Biochemist: A glycine, the one residue without a side chain, sits among leucines and a methionine on a helical face of our target, an anti-sigma-factor antagonist protein from Gammaproteobacteria.

The target sequence is MGVKTQVNDGVVNIYIKGNFDISCYDDFNRTLNEHLDSASKFVIDLSETTYMDSSALGMLLLLREKTGGNPAKIEFTNVTPEVMNILKVAKFDQLFTIV

The 79-residue starting minibinder is GVKLSKKFLKKMEKKVKRLPKGQQRRMRRMLKRVEGMGIDDAIEAVDRAKRRALERGEFALAALYQALKNYLEYLKEQQ

Computed backbone of the complex, before any changes:
């Protein structure tokens, strides 16, 4: 389980494998702080995410707050039907760009 | 003032019970407080509480404040 980061042409790709919960905070927050000033966009890949809880939703809200609420700064990719349902129930499709 | 449906409150309470006790009291206090407010003031108060929770690392509580904000925005659109 873990948070993996790849930077490509100013785009910060964050991969979350397994449980997306409070255990991801240290790595997630470090990645945000390291790249916040330089990133053109954060792309969150949830293709290998098997579980998300309210803490994960809160960490995504933190990312939104740190990027000034600019929807062009955050994108979700490879979202599974299960994760998509969680995000839509939470109305995150109104707060974020989900492809 | 704002009126929160019984269905919404029941669903919210299930999630609130999973919070630490101090955060449970804060969330329940906010739920009662918004019913005494105008809708725009309620939305702003909840948004402020969400931002404070994020600053404190209280991520589950922040997500519940966002859920409350979403519901209040829905109510506003029904006017």

Structural biologist: Every structure and binding effect we discuss is computed rather than measured. Substitutions are always in the binder.

Biochemist: Do glycine 38 to glutamate, arginine 51 to lysine and glutamine 78 to asparagine leave predicted affinity intact? Only Arg51, on helix 3, touches the target, at Glu65.

Structural biologist: Yes, predicted affinity is about the same, so the starting design remains the incumbent. Lys51 still meets target Glu65, which gains a salt bridge from binder Lys50 and contact with binder Leu54, without evident benefit.

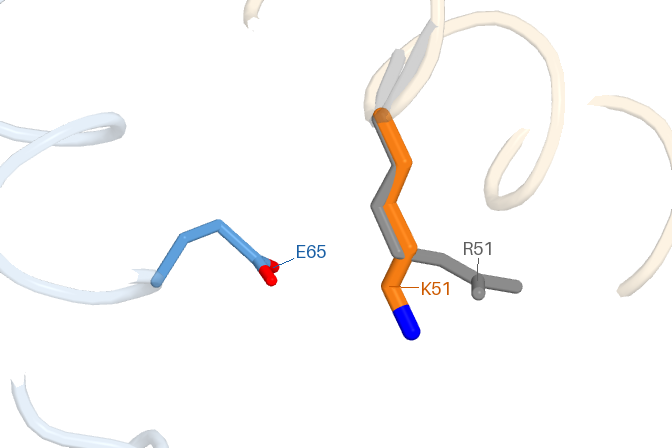
Arginine 51 to lysine beside target Glu65, with the old side chain gray, the new one orange and the target blue. In every panel, a dashed line is a polar contact in that particular model; the description keeps to bonds found in a majority of the models.

Biochemist: Does alanine 60 to valine with alanine 62 to proline gain or lose modelled affinity? On helix 4, Ala60 rests on target Ser54 and Ala62 grazes target Leu61.

Structural biologist: It loses heavily in the prediction, and no reliable bound arrangement emerges. Proline may disrupt the helix, or valine may fit poorly.

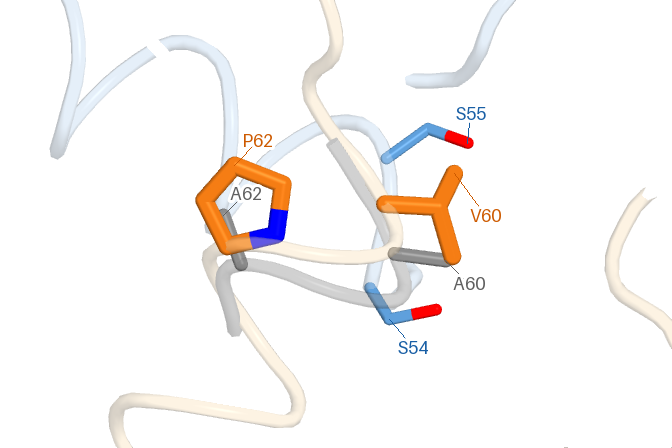
Alanine 60 to valine and alanine 62 to proline, with target Ser54 and Ser55.

Biochemist: What follows from alanine 67 to isoleucine, tyrosine 71 to histidine and tyrosine 74 to glutamate? None of these helix 4 residues consistently touches the target.

Structural biologist: Improvement, as modelled, and this becomes the incumbent. Ile67 reaches target Ala90, Glu74 forms a salt bridge with target Lys91, and binder Gln66 picks up target Phe92. His71 makes no lasting contact. Added nonpolar contact and charge pairing may both help.

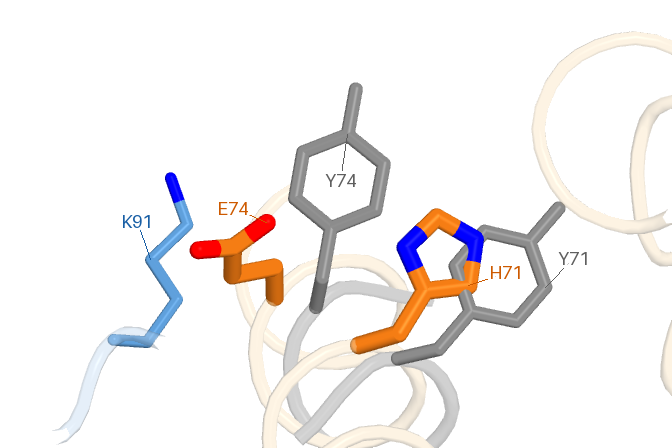
Tyrosine 74 to glutamate and tyrosine 71 to histidine, with target Lys91.

Biochemist: So if I introduce arginine 26 to glutamine and arginine 51 to lysine, does computed binding go down? Arg26, on helix 2, has no stable target contact, and Arg51 now just brushes target Glu65.

Structural biologist: Yes, predicted binding drops. Lys51 lies against target Glu65 and Gln26 stays unengaged, so the contacts don't explain it.

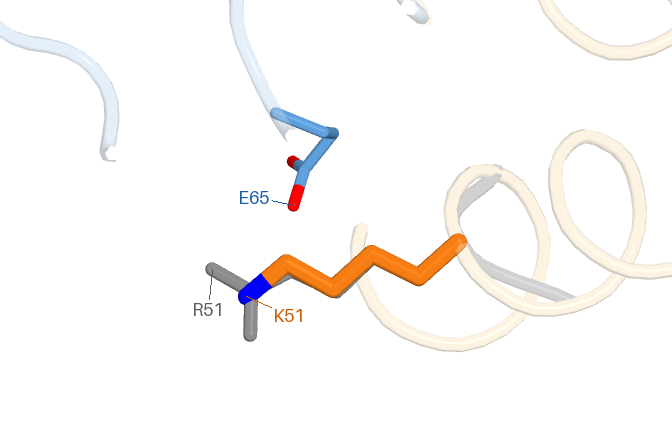
Arginine 51 to lysine, with target Glu65.

Biochemist: Are alanine 63 to glutamate and asparagine 70 to glutamate predicted to make the binder stick better? On helix 4, Ala63 sits against target Ser54 and Leu57, while Asn70 hydrogen-bonds to the target's Ala90 backbone and touches its Lys91.

Structural biologist: No, modelled binding is far worse, with no dependable placement. Burying a charge at 63 is probably costly, and glutamate cannot donate a hydrogen bond as asparagine can.

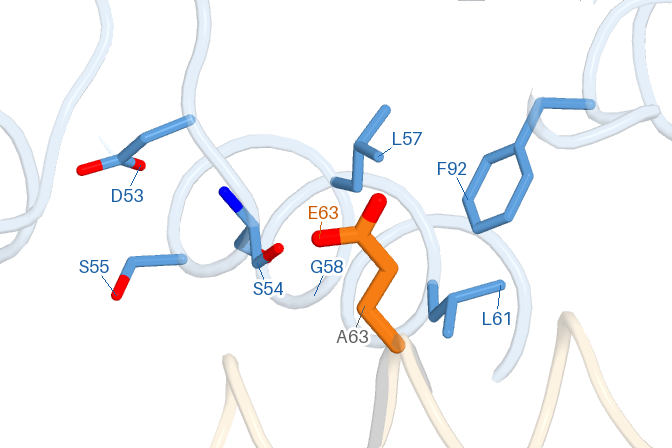
Alanine 63 to glutamate, overlaid on the incumbent's pose, with target Ser54, Leu57 and Gly58.

Biochemist: Is leucine 54 to tyrosine with phenylalanine 59 to valine predicted to bind worse? Leu54, on helix 3, touches target Leu61 and Leu62. Phe59, on helix 4, nestles among target Ile22, Tyr25, Ser55, Gly58, Met59 and Leu62.

Structural biologist: Yes, far worse by prediction, and the complex is uncertain. Target Gly58 presumably leaves room for a ring that valine cannot replace, though the tyrosine may also hurt.

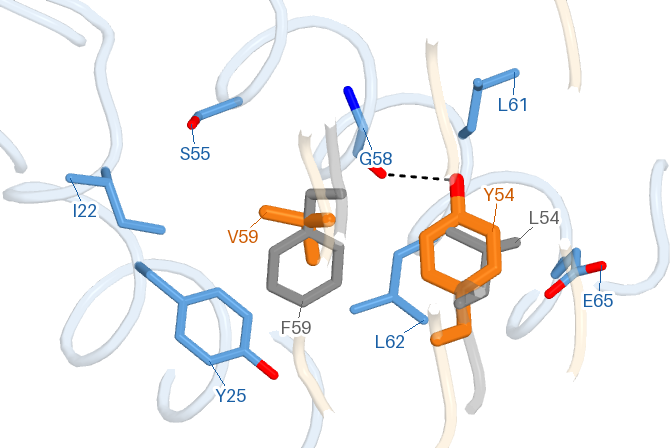
Phenylalanine 59 to valine and leucine 54 to tyrosine, with target Tyr25, Gly58, Leu61 and Leu62.

Biochemist: Does predicted affinity survive leucine 54 to valine, alanine 60 to tyrosine and leucine 64 to glutamine? Leu54 meets those target leucines, Ala60 rests on target Ser54, and Leu64 skims that serine from helix 4.

Structural biologist: No, computed affinity drops sharply. Val54 keeps both leucines, Tyr60 touches target Asp53, Ser54 and Ser55 and hydrogen-bonds to the aspartate, and Gln64 hydrogen-bonds to target Ser54. Binder Gln66 loses target Phe92, however, so perhaps the new bonds come at the expense of fit.

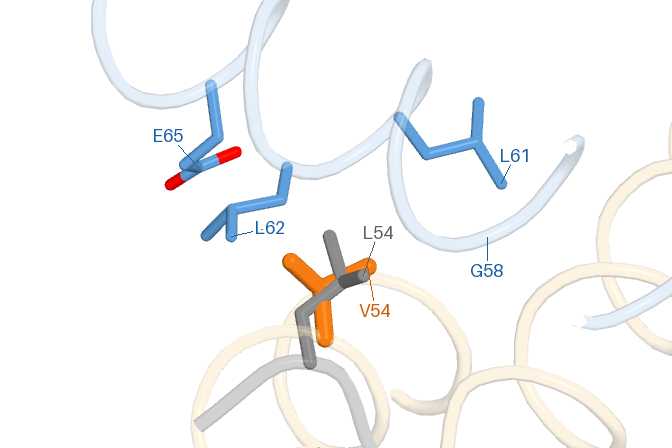
Leucine 54 to valine, with target Leu61 and Leu62.

Biochemist: Is modelled affinity gained or lost with arginine 18 to phenylalanine and alanine 62 to phenylalanine? Arg18, on helix 1, grazes target Tyr51, as Ala62 does target Leu61.

Structural biologist: A large loss is predicted, without a convincing docked structure. A ring at 62 may crowd the target helix, but neither substitution is isolated.

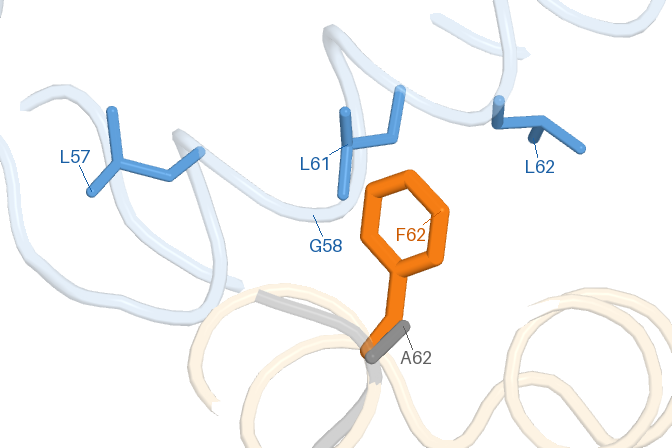
Alanine 62 to phenylalanine, overlaid on the incumbent's pose, with target Gly58, Leu61 and Leu62.

Biochemist: Give me a verdict on phenylalanine 59 to tryptophan with alanine 60 to asparagine. Phe59 occupies the pocket around target Gly58, and Ala60 adjoins target Ser54.

Structural biologist: Decline, and a steep one as computed. The binder finds no clear seat. Tryptophan may be too large, or asparagine may suit the neighboring position poorly.

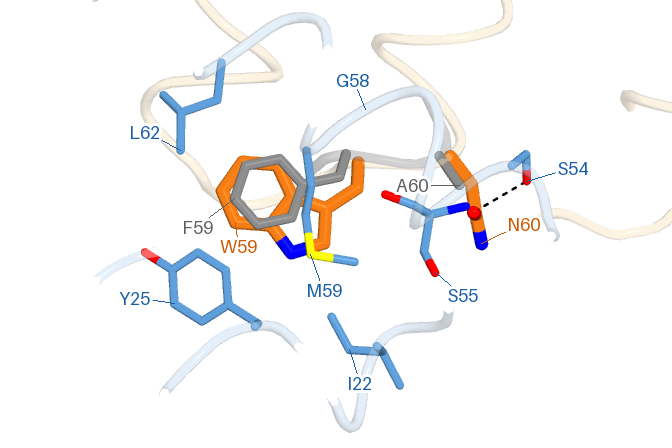
Phenylalanine 59 to tryptophan and alanine 60 to asparagine, with target Tyr25, Ser54 and Gly58.

Biochemist: Does computed binding fall with arginine 51 to lysine, alanine 60 to glycine and asparagine 70 to leucine? Arg51 brushes target Glu65, Ala60 meets target Ser54, and Asn70 bonds to the target's backbone.

Structural biologist: Yes, it is predicted to fall a long way. Lys51 contacts target Glu65, Gly60 scarcely reaches target Ser54 and Ser55, and Leu70 touches target Lys91 and Leu95 without the hydrogen bond. Losing that bond and alanine's methyl group could both matter.

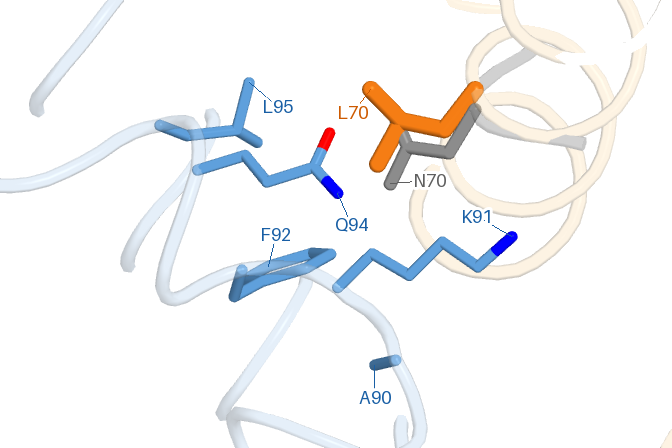
Asparagine 70 to leucine, with target Ala90, Lys91 and Leu95.

Biochemist: Would alanine 60 to histidine and alanine 63 to tryptophan tighten predicted binding? Both alanines touch target Ser54, and Ala63 also meets target Leu57.

Structural biologist: No, expected binding is much weaker, and no trustworthy complex appears. Such bulky rings probably hold the helices apart.

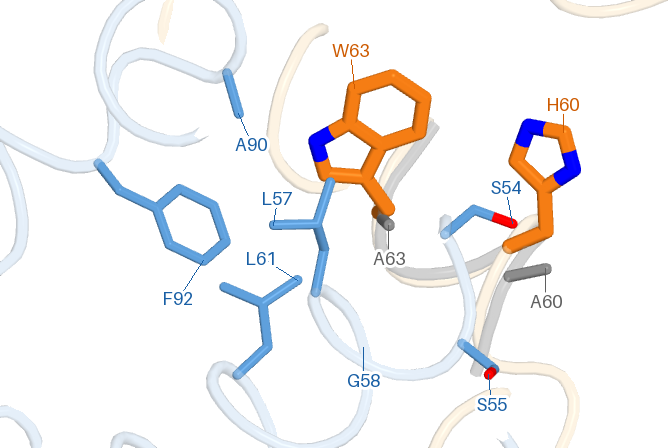
Alanine 63 to tryptophan and alanine 60 to histidine, with target Ser54, Leu57 and Phe92.

Biochemist: Is lysine 11 to phenylalanine with valine 46 to alanine expected to bind worse? They sit on helices 1 and 3, neither in steady touch with the target.

Structural biologist: No, it is predicted to bind better and becomes the incumbent. Phe11 lies against target Val89, while Ala46 makes no regular contact. Binder Lys50 gains target Leu61, and Asn70 adds a hydrogen bond to the backbone of target Lys91, though Glu74 loses its packing against that lysine. Covering the nonpolar valine plausibly helps, but Ala46 could contribute indirectly.

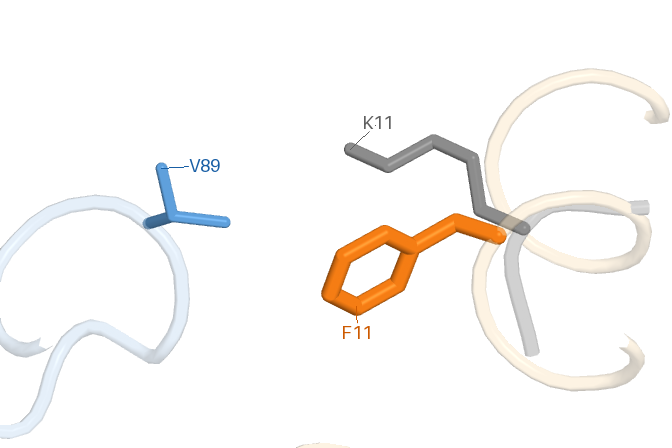
Lysine 11 to phenylalanine, with target Val89.

Biochemist: Is predicted affinity intact after alanine 62 to glycine, alanine 63 to lysine and asparagine 70 to threonine? Ala62 skims target Leu61, Ala63 meets target Ser54 and Leu57, and Asn70 bonds to the target backbone at Ala90 and Lys91.

Structural biologist: No, modelled affinity plunges, and the binder's placement is unresolved. Lysine may not fit, glycine may loosen the helix, and threonine may fall short of the backbone.

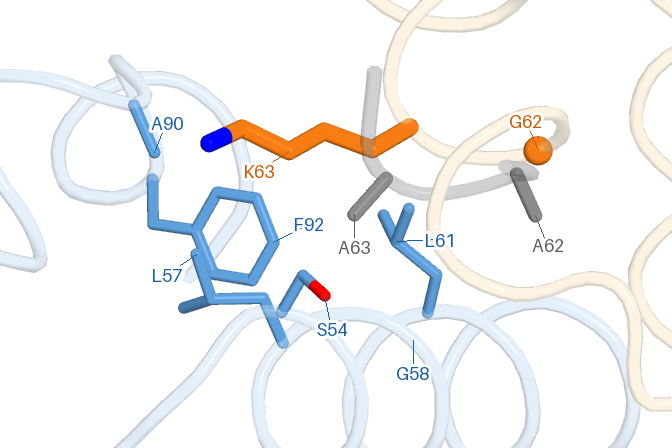
Alanine 63 to lysine and alanine 62 to glycine, with target Ser54, Leu57 and Leu61.

Biochemist: Do lysine 50 to methionine, arginine 51 to lysine and tyrosine 65 to alanine gain or lose computed affinity? Lys50, on helix 3, touches target Leu61 near target Arg64, Arg51 meets target Glu65, and Tyr65, on helix 4, has no settled target contact.

Structural biologist: The variant gains predicted affinity and takes over as incumbent. Met50 keeps target Leu61, Lys51 keeps target Glu65, and Ala65 stays unengaged. Methionine probably suits the leucine while removing repulsion from target Arg64, although its effect isn't isolated.

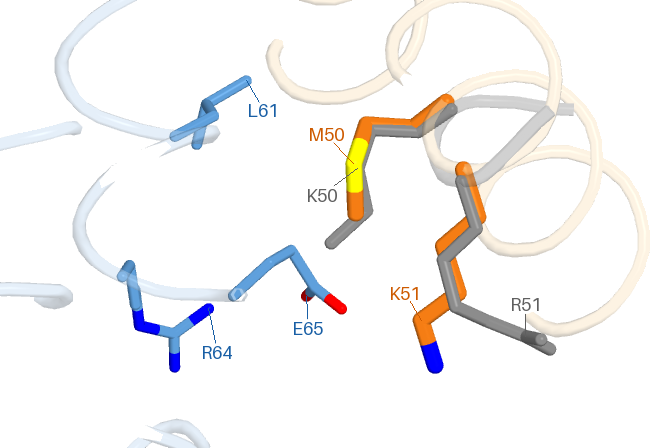
Lysine 50 to methionine and arginine 51 to lysine, with target Leu61, Arg64 and Glu65.

Biochemist: What verdict describes lysine 15 to methionine, lysine 51 to arginine and phenylalanine 59 to asparagine? Lys15, on helix 1, grazes target Ser54, Lys51 touches target Glu65, and Phe59 fills its pocket.

Structural biologist: Decline, predicted to be large. Asn59 retains only target Gly58, Met15 has no lasting contact, and binder Leu54 loses target Glu65. Arg51 forms a salt bridge with that glutamate, apparently too little to offset the vacated pocket.

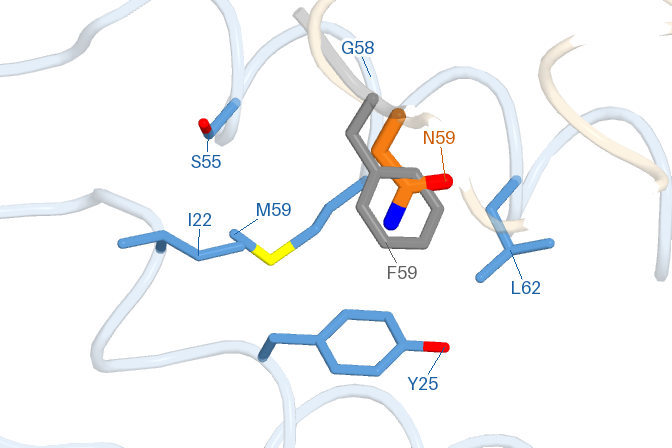
Phenylalanine 59 to asparagine, with target Ile22, Tyr25, Gly58 and Met59.

Biochemist: If I introduce arginine 56 to asparagine, alanine 60 to glycine and glutamate 74 to aspartate, does predicted binding drop? Arg56, on helix 3, lacks a stable target contact, Ala60 meets target Ser54, and Glu74 lies against target Lys91 in a salt bridge.

Structural biologist: Yes, computed binding drops. Asp74 preserves the bridge, Asn56 remains unengaged, and Gly60 only brushes target Ser54 and Ser55. The missing methyl group is a plausible cause, though unproven.

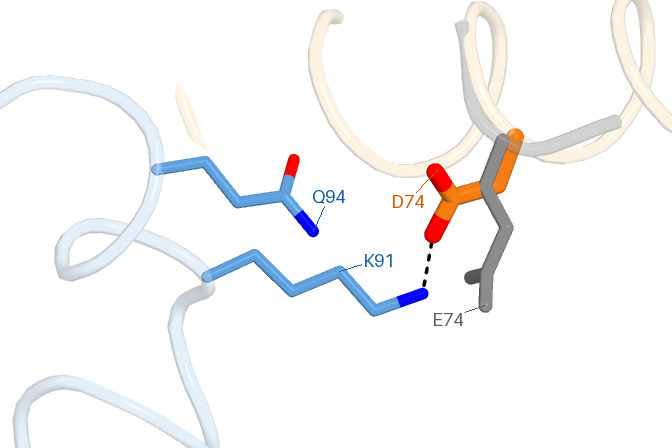
Glutamate 74 to aspartate, with target Lys91 and Gln94.

Biochemist: Which design comes out best overall?

Structural biologist: The incumbent carrying Phe11, Ala46, Met50, Lys51, Ala65, Ile67, His71 and Glu74. It is predicted to bind far better than the start, with a confidently modelled interface.

Its sequence is GVKLSKKFLKFMEKKVKRLPKGQQRRMRRMLKRVEGMGIDDAIEAADRAMKRALERGEFALAALAQILKNHLEELKEQQ

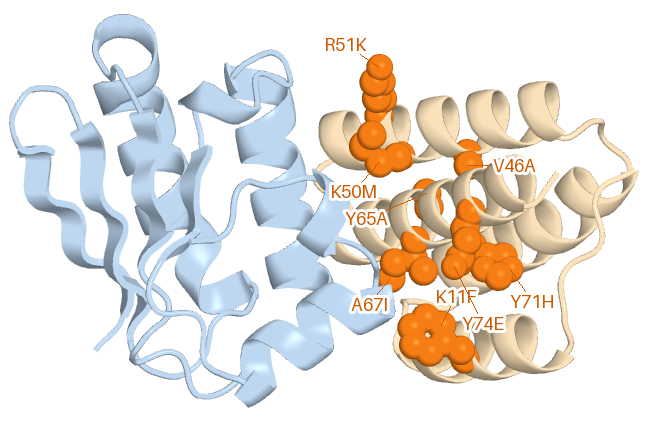
The whole final complex, with the target pale blue, the binder pale orange and side chains that differ from the start as orange spheres.

Biochemist: What does this target want from a binder?

Structural biologist: The predictions favor phenylalanine at binder position 59, in the pocket over target Gly58, with alanines at 60, 62 and 63 where the helices approach closely. They favor nonpolar Met50 and Leu54 against target Leu61, Gln66 against target Phe92 and Leu95, and Phe11 and Ile67 over target Val89 and Ala90. The preferred polar links are Asn70 to the target backbone and an acidic residue at 74 facing target Lys91.

Because substitutions come in groups, these individual preferences are inferences. With that caution, the predictions argue against replacing Phe59 or Asn70, placing positive charge near target Arg64, and swapping those close-set alanines for anything bulky, charged or helix-weakening.